# Nanobody mutations at the surface of an Rrf2 family regulator

The nanobody covered a surface formed by two loops, the ends of two helices and adjoining strands of an Rrf2 family transcriptional regulator from an Omnitrophica bacterium. This surface offered prolines, exposed backbone and several basic side chains.

Target sequence: MINKSSLLAIKALTELAQLPPGECEGAGSIAQKINAPANYLGKILQSLASRGLIISQKGKGGGFRLERSPKKIRLFDIVAAIEDTGKWSKCFLGRKQCLDSSPCHVHDQWKHVKETNIKFLEGINLYDLGK

Starting nanobody: QVQLVESGGGLVQAGGSLRLSCAASGSTDDIYAMGWYRQAPGKQRELVAVITIIGRAYYADSVEGRSTISSDNAKNTVYLQLSSLKPEDTAVYYCNAYVINGSSGRRRSDYWGQGTQVTVSS

In silico complex, binder last:
């Protein structure tokens, strides 16, 4: 369903949600806690920062912290920062011309599956996962 | 936008216990953490304990082992249980809410209660 990088991103943000208010955590420390390769996690953290989900801070005491409350970070926001969620709107068979007006045989069933997956990701936030 | 109401202060004998409560209302979905600070006469305000919205607690050295902070997120309320109280714990205790707001960038917003007096007699 979601890819491995999206899962690591979710785990990384769960760690950041634990921090004392205003404190940051470095990529190496996060990587050790979630058992991820540090260079791989660094790329994930950069993607999360470019989407405004975390803040990177340089200098002593620097690292990463959440940009907003865990209650305001949906799983969908995290997944969308890491992978192309537009691929979830594609036809099950990969057809370019599988439209609502000219559906393939399984179009409506597949549309329902996709919508259910998106609703799940939009309905769960980082607080729901970390409590 | 966040309002904090403390309760539970009062007079207690040394060795006794108190439970402080703080209820938050308003824009509570922006809260990252809530906590307790105290200020004794002639001294600066100091951290006592803080708990993140996820439930992770942190304590000042002066109260570690003698205090427990907890939360009831359904009620937007945090509690500070103080035990083995000493006269030096006498202070006004303030509830704090630490808010992060993405629309204000990296701006930290702290909200404070009115304070509740704790007096520990010998």
């Amino acid at each position: 369903m979601i890819n491995k990088s999206s899962l690591l991103a979710i785990k990384a943000l769960t760690e950041l949600a634990q921090l004392p208010p205003g404190e940051c955590e470095g990529a190496g420390s996060i990587a050790q806690k979630i058992n991820a390769p540090a260079n791989y996690l660094g790329k994930i953290l950069q993607s999360l920062a470019s989407r405004g989900l975390i803040i990177s801070q340089k200098g002593k005491g620097g690292g990463f912290r959440l940009e907003r409350s865990p209650k305001k970070i949906r799983l969908f926001d995290i997944v969308a920062a890491i992978e192309d969620t537009g691929k979830w709107s594609k036809c099950f068979l990969g057809r370019k011309q599988c439209l609502d007006s000219s559906p393939c045989h399984v179009h409506d069933q597949w549309k329902h599956v996709k919508e259910t997956n998106i609703k799940f990701l939009e309905g769960i936030n980082l607080y729901d996962l970390g409590k | 936008q966040v309002q904090l109401v403390e309760s539970g202060g009062g007079l207690v004998q040394a060795g006794g216990s108190l439970r402080l409560s703080c209820a938050a209302s308003g824009s509570t979905d922006d809260i990252y953490a809530m906590g307790w600070y105290r200020q004794a006469p002639g001294k600066q305000r100091e951290l006592v304990a803080v708990i993140t919205i996820i439930g992770r607690a942190y304590y000042a050295d002066s109260v570690e082992g003698r205090s427990t902070i907890s939360s009831d997120n359904a009620k937007n309320t945090v509690y500070l249980q103080l035990s083995s109280l000493k006269p030096e714990d006498t202070a006004v205790y303030y509830c704090n809410a630490y808010v992060i707001n993405g629309s204000s960038g990296r701006r930290r917003s702290d909200y404070w209660g009115q304070g509740t007096q704790v007096t520990v007699s010998s």

All structures, and every gain, loss or lack of change in binding, were computed rather than measured. Residues were numbered sequentially along each chain, without an antibody numbering scheme. Each round mutated the best binder so far, called the baseline, and was judged against it.

## The target's proline loop and its surroundings

Round 1 introduced Y32F and Y98L. Binder Y32, in CDR1, had hydrogen-bonded to the backbone of target L16, A17 and L19 and rested against L19, P21 and P70. Binder Y98, in CDR3, had touched target P21 and bonded to the G22 backbone. Once the binder took on both mutations, its predicted engagement was severely impaired, and they were discarded. No reliable pose emerged. Both changes removed a hydroxyl able to bond to backbone, so either could have been responsible.

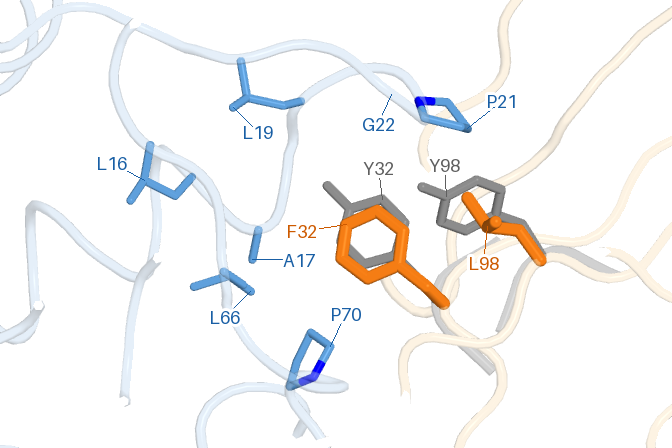
Y32F and Y98L near target L16, A17, L19, P21 and G22, with old side chains gray, new ones orange and target residues blue. Here and below, any dashes link polar atoms that lie close in one sampled model; some don't hold up in repeat predictions, and the text doesn't count them.

Round 2 combined D29V in CDR1 with I54V in CDR2. Binder D29 had formed a salt bridge with target K71 and a backbone hydrogen bond to S69, while I54 lay against target A17, Q18, P70, Y127 and G130. With the valines in place, predicted binding stayed about level, and the baseline stood. V29 kept the backbone bond and met target K72, and V54 retained the isoleucine's partners. The salt bridge appeared dispensable in this pairing.

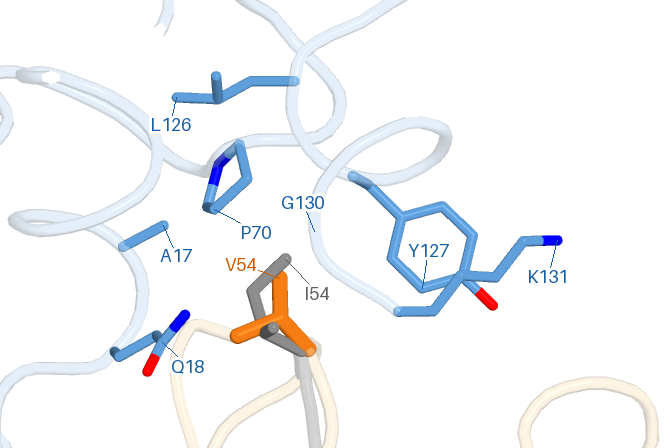
I54V among target A17, Q18, P70, Y127 and G130.

Round 3 paired R56L, at a CDR2 residue that had grazed target Q18, with R106Y, at a CDR3 residue resting on target I55. The predicted consequence was much worse binding, and neither was kept. L56 packed against Q18 and Y106 against I55, but binder D29 lost its salt bridge, V50 left target P21 and I54 left target P70. These scattered losses suggested that the binder had shifted.

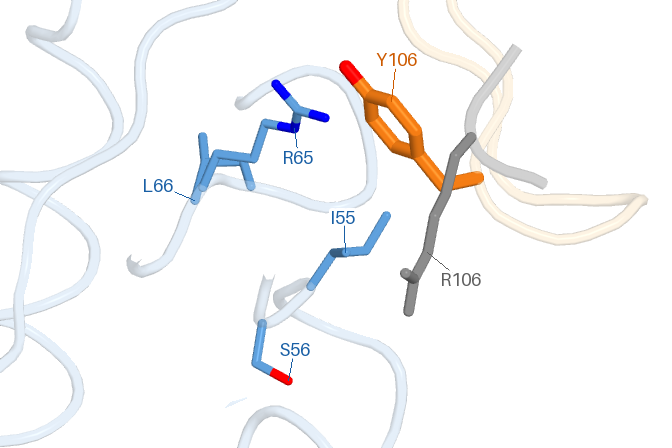
R106Y beside target I55, R65 and L66.

Round 4 tested Y32W and G105S. Binder Y32 had bonded to the backbone leading into the target's proline loop, whereas G105 had only brushed target E67. This binder was a far weaker predicted hit than the baseline and was dropped. It could not be placed with confidence. Tryptophan is bulkier than tyrosine and lacks its hydroxyl, a plausible mismatch, although G105S may have contributed.

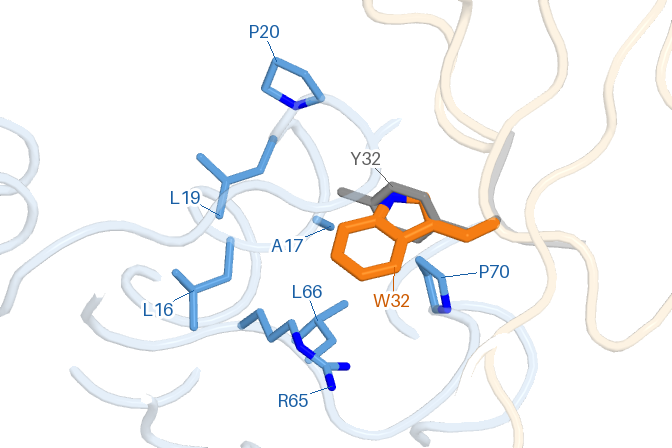
Y32W near target L16, A17, L19 and P70.

Round 5 joined I31N to Y32F. Binder I31 had bonded through its backbone to target S69, next to the tyrosine's bonds to target L16, A17 and L19. On adopting the pair, the binder was expected to engage far less well, so the baseline remained. The model gave no dependable pose. Phenylalanine keeps the ring, so suspicion again fell on the missing hydroxyl, though its effect was not isolated.

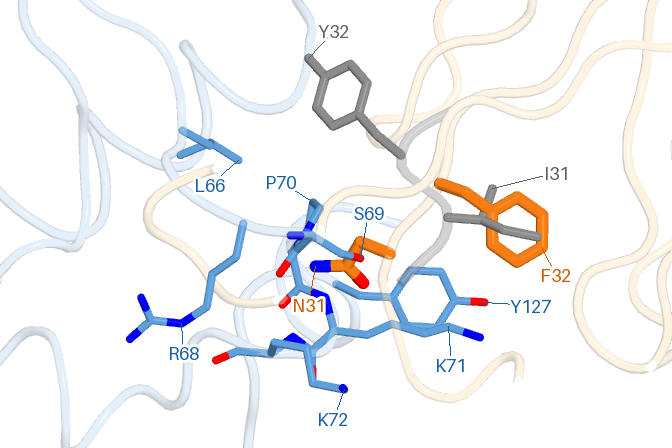
Y32F and I31N laid onto the earlier design's pose, near target R68, S69 and P70.

## CDR3 and CDR2 at the target's two loops

Round 6 made I100L and S103G in CDR3. Binder I100 had leaned on target R68, and S103 had lacked a steady partner. With these in place, predicted binding rose, and both entered the baseline. L100 still lay against R68, while the G103 backbone gained a hydrogen bond to target E67. Glycine's flexibility may have let the loop reach E67, but the credit could not be divided between the mutations.

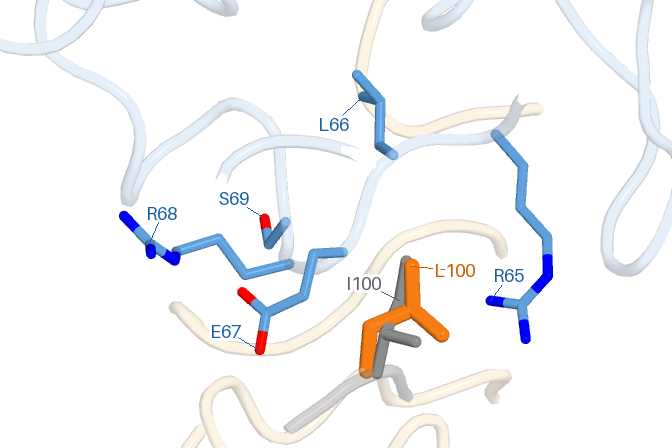
I100L beside target E67, R68 and S69.

Round 7 introduced Y58I and N101Y. Binder Y58, in CDR2, had bonded to the backbone of target Q18 and covered L19 and P20, while N101 had skimmed target E67. The computed consequence was worse binding, and the pair was set aside. I58 retained only P20, and Y101 remained marginal. Binder R56 took over the Q18 backbone bond, and binder R108 approached target R65. Lost tyrosine contacts or repulsion between R108 and R65 could explain the decline.

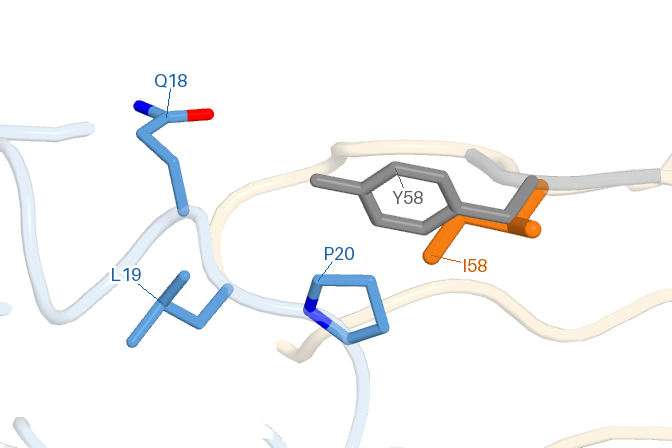
Y58I against target Q18, L19 and P20.

Round 8 brought together I54V and N101Y. Binder I54 had sat between the target's helix ends and P70, and N101 at the edge of target E67. The resulting binder was a stronger predicted hit and became the baseline. V54 kept the same partners, Y101 grazed target R68, and binder R56 settled against target Q18. The smaller valine may have allowed a closer fit, but the contacts did not clearly explain the gain.

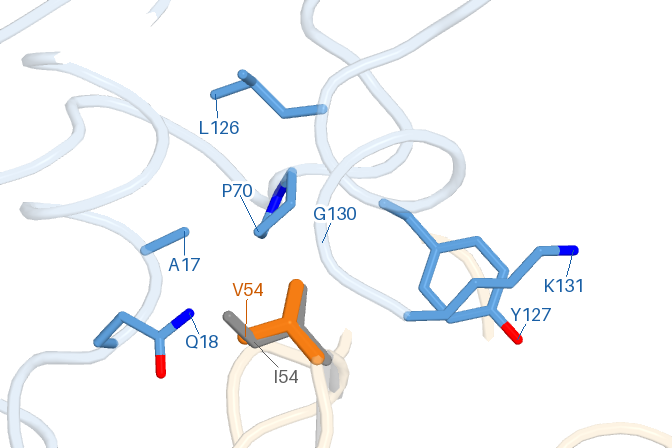
I54V with target A17, Q18, P70, Y127 and G130.

Round 9 tested T52E and L100Y. Binder T52, in CDR2, had lightly touched target A17, Q18 and L19, while L100 lay on target R68 and shared a backbone-to-backbone bond with S69. When the binder took these on, its modelled engagement was greatly impaired, and neither was retained. No trustworthy pose was found. A carboxylate near backbone carbonyls or a large ring crowding the S69 bond might have been the cause.

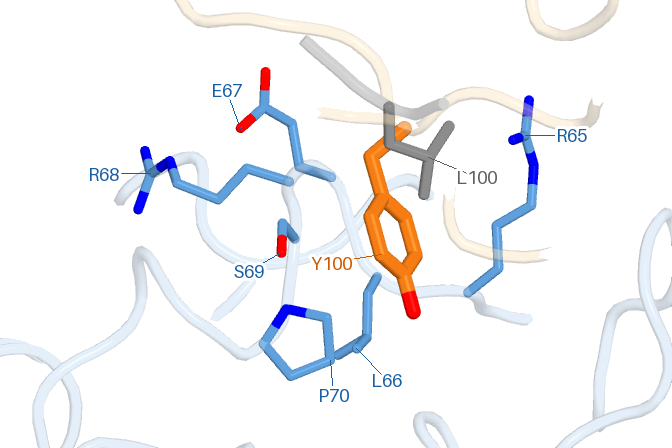
L100Y near target E67, R68, S69 and P70.

## CDR1 and the target's basic loop

Round 10 combined D29Y and Y58W. Binder D29 had bonded to target S69 and both packed and paired charges with K71, while Y58 had spanned target Q18 to P20. With the larger side chains in place, predicted binding fell, leaving the baseline unchanged. Y29 bonded to the K71 backbone and lay along target K71 and K72. W58 kept the Q18 bond but lost L19. New contacts from binder I53 to K71 and Y101 to K72 apparently did not offset the losses.

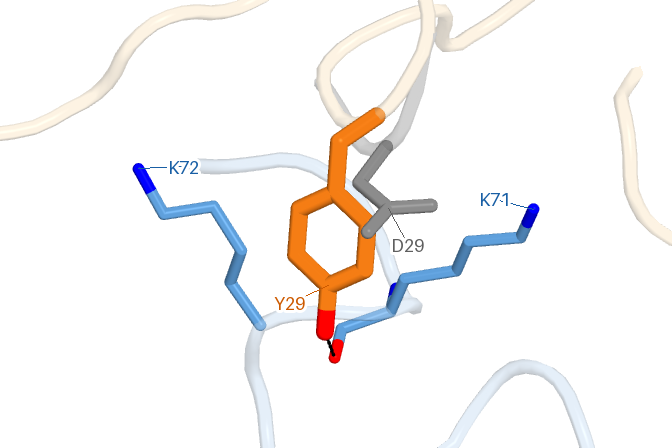
D29Y beside target K71 and K72.

Round 11 made Y32S and G103I. Binder Y32 had bonded to target backbone while nestled among A17, P21 and P70, and G103 had bonded to target E67. The consequence for predicted binding was a steep decline, and both were rejected. The pose was uncertain. Serine was probably too short to put its hydroxyl where tyrosine's had been, and isoleucine may have restricted the CDR3 turn.

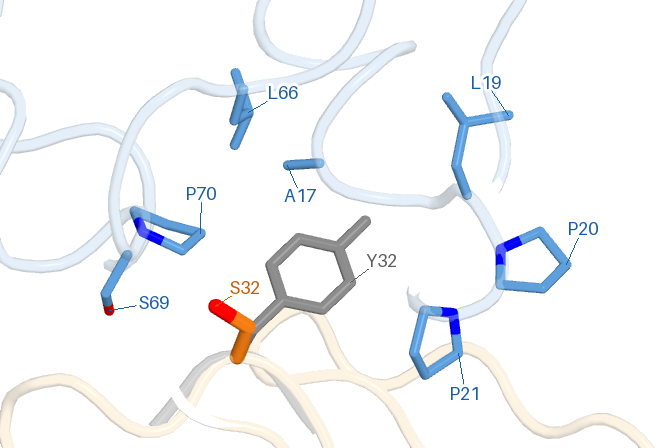
Y32S laid onto the earlier design's pose, near target A17, L19, P21 and P70.

Round 12 paired D29Q, at the salt bridge to target K71, with I53F, at a CDR2 residue touching target P70 and Y127. This binder was a much weaker predicted hit than the baseline and went no further. Q29 kept only the bond to target S69, F53 exchanged P70 for K71, and binder Y58 lost target L19. Because losing the salt bridge had been tolerated in round 2, the bulky phenylalanine seemed the likelier cause.

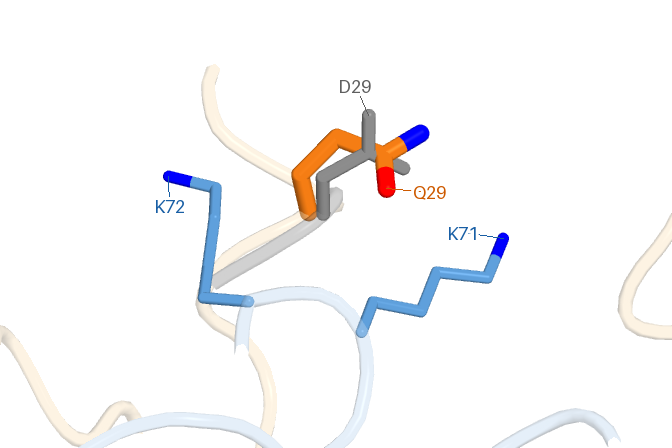
D29Q next to target K71 and K72.

Round 13 introduced I31R and R108Q. The backbone of binder I31 had bonded to target S69, and R108, in CDR3, had scarcely reached target G22. If it carried both, the binder was expected to engage far more poorly, so neither was adopted. No convincing pose remained to explain this. Arginine at position 31 may have distorted CDR1, or R108 may have been supporting CDR3.

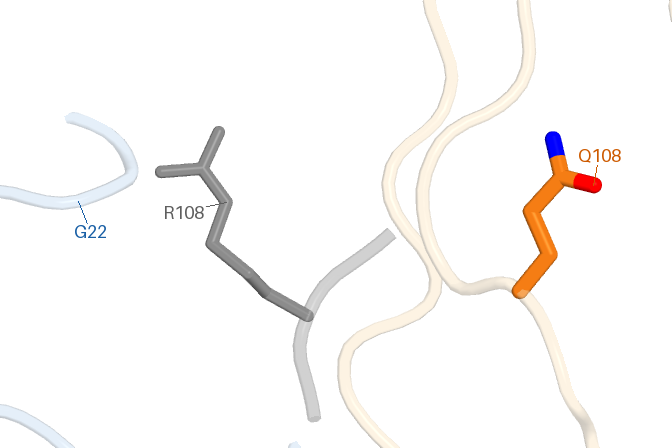
R108Q laid onto the earlier design's pose, near target G22.

## The rim around target Q18 and I55

Round 14 tested T52L and R56K. Binder T52 had brushed target A17 to L19, and R56 had rested on Q18. With both in place, computed binding stayed roughly level, and the baseline was kept. L52 reached target Q18 and P21, but K56 only grazed Q18. Binder Y32, A33 and V54 lost packing against target A17, P21 and Q18, respectively, so gains and losses may have cancelled.

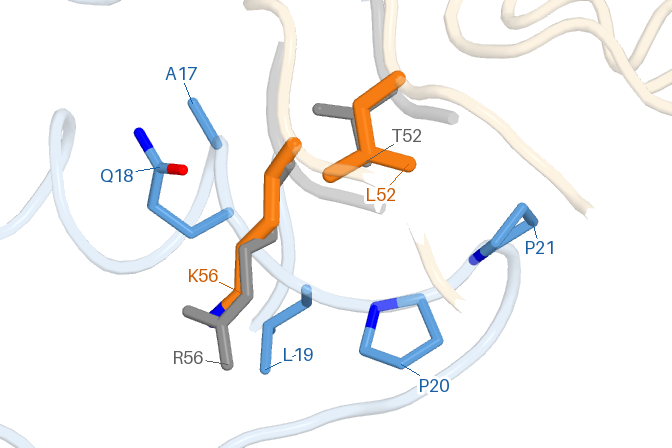
T52L and R56K near target A17, Q18, L19 and P21.

Round 15 combined T52V, at the same lightly engaged threonine, with V54I, at the valine between the target's helix ends. The modelled consequence was that binding held, and the baseline stood. V52 met target Q18 and I54 kept the valine's partners, while binder R56 and Y58 lost packing against target Q18 and L19, respectively. Position 54 seemed to accept either branched side chain.

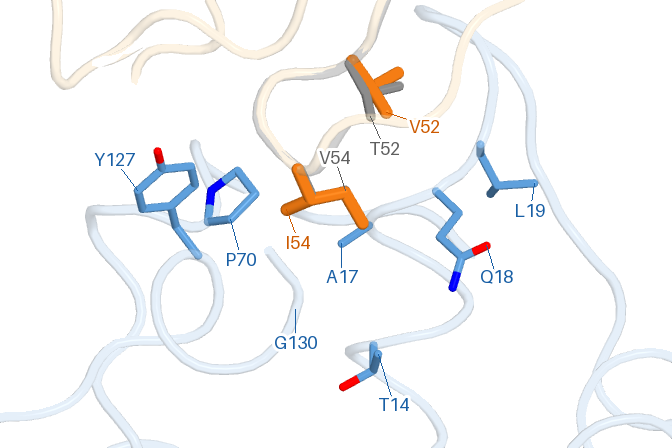
V54I and T52V among target A17, Q18, P70 and Y127.

Round 16 made R56K and R106S, replacing arginines that had lain against target Q18 and I55, respectively. The variant was a predicted hit comparable to the baseline and did not replace it. K56 maintained the Q18 contact, whereas S106 found no stable partner. The contact with I55 therefore appeared to contribute little.

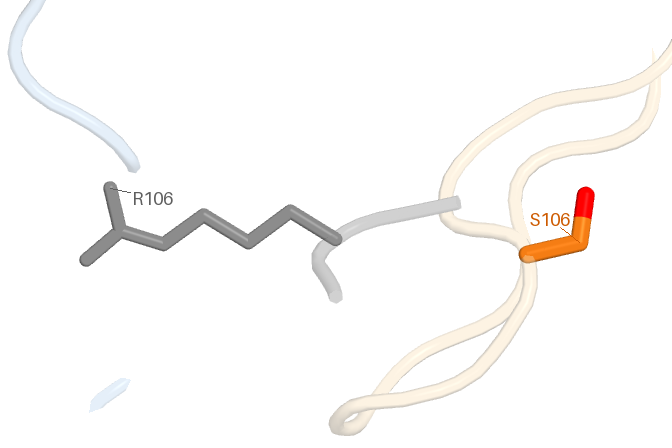
R106S with the old binder laid onto the new pose and no target residue close enough to be drawn.

Round 17 paired T52I with R56K, again altering the loose contact with target A17 to L19 and the packing against Q18. When the binder took these on, its predicted engagement was preserved, and the baseline was retained. I52 touched target P21 and K56 skimmed Q18, while binder D29 and Y58 lost packing against target K71 and L19, respectively. A hydrophobic residue at position 52 again seemed merely to redistribute contacts.

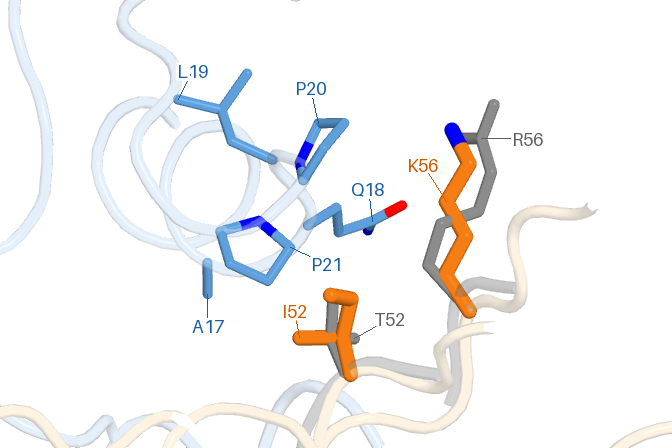
T52I and R56K beside target Q18, L19, P20 and P21.

Round 18 introduced Y58Q and R106Y. Binder Y58 had bonded to target Q18 and covered L19 and P20, and R106 had touched target I55. With this pair in place, predicted binding fell, and it was discarded. Q58 retained only P20, while Y106 kept I55 and added target E67 and a hydrogen bond to R65. Binder I53 gained target K71, but Y32 and R56 lost packing against target A17 and Q18. Losses around Q18 plausibly outweighed the additions.

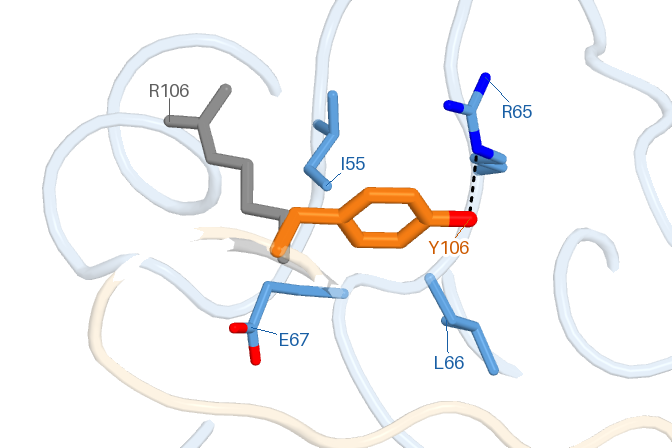
R106Y near target I55, R65, L66 and E67.

## The whole interface

The best design came from round 8 and carried I54V, I100L, N101Y and S103G. It was predicted to bind far better than the starting nanobody, with a confidently modelled interface.

Final nanobody: QVQLVESGGGLVQAGGSLRLSCAASGSTDDIYAMGWYRQAPGKQRELVAVITIVGRAYYADSVEGRSTISSDNAKNTVYLQLSSLKPEDTAVYYCNAYVLYGGSGRRRSDYWGQGTQVTVSS

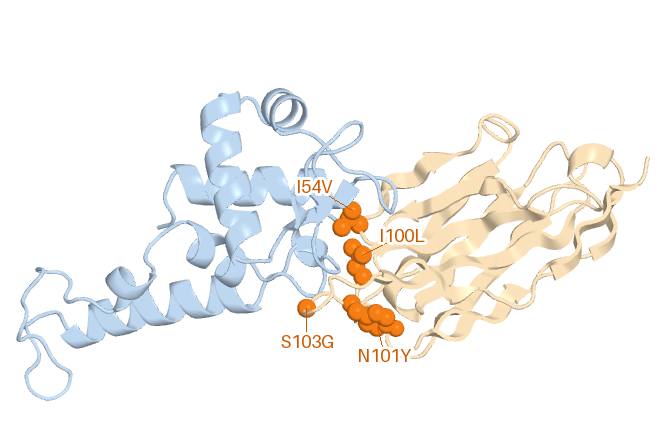
The whole final complex, with the target pale blue, the binder pale orange and side chains that differ from the start as orange spheres.

The predictions favored a binder that hydrogen-bonded to exposed target backbone while covering nearby prolines. Tyrosine did both at binder positions 32, 58 and 98, with the strongest support at 32 and the least at 98. Since mutations always came in pairs, these preferences remained inferences.

Along target E67 to K72, the favored design used backbone bonds from binder D29, I31, L100 and G103, with leucine against target R68 and glycine beside E67. Binder D29 and D30 paired with the target's lysines, although valine was tolerated at 29. Compact aliphatic residues at 53 and 54 suited target P70 and Y127, and framework N73 also bonded to Y127.

The predictions tolerated aliphatic residues at binder position 52, lysine at 56 and serine at 106. They disfavored every variant that replaced I31, Y32 or Y58, as well as those carrying glutamate at 52, isoleucine at 103 or an aromatic ring at 53, 100 or 106.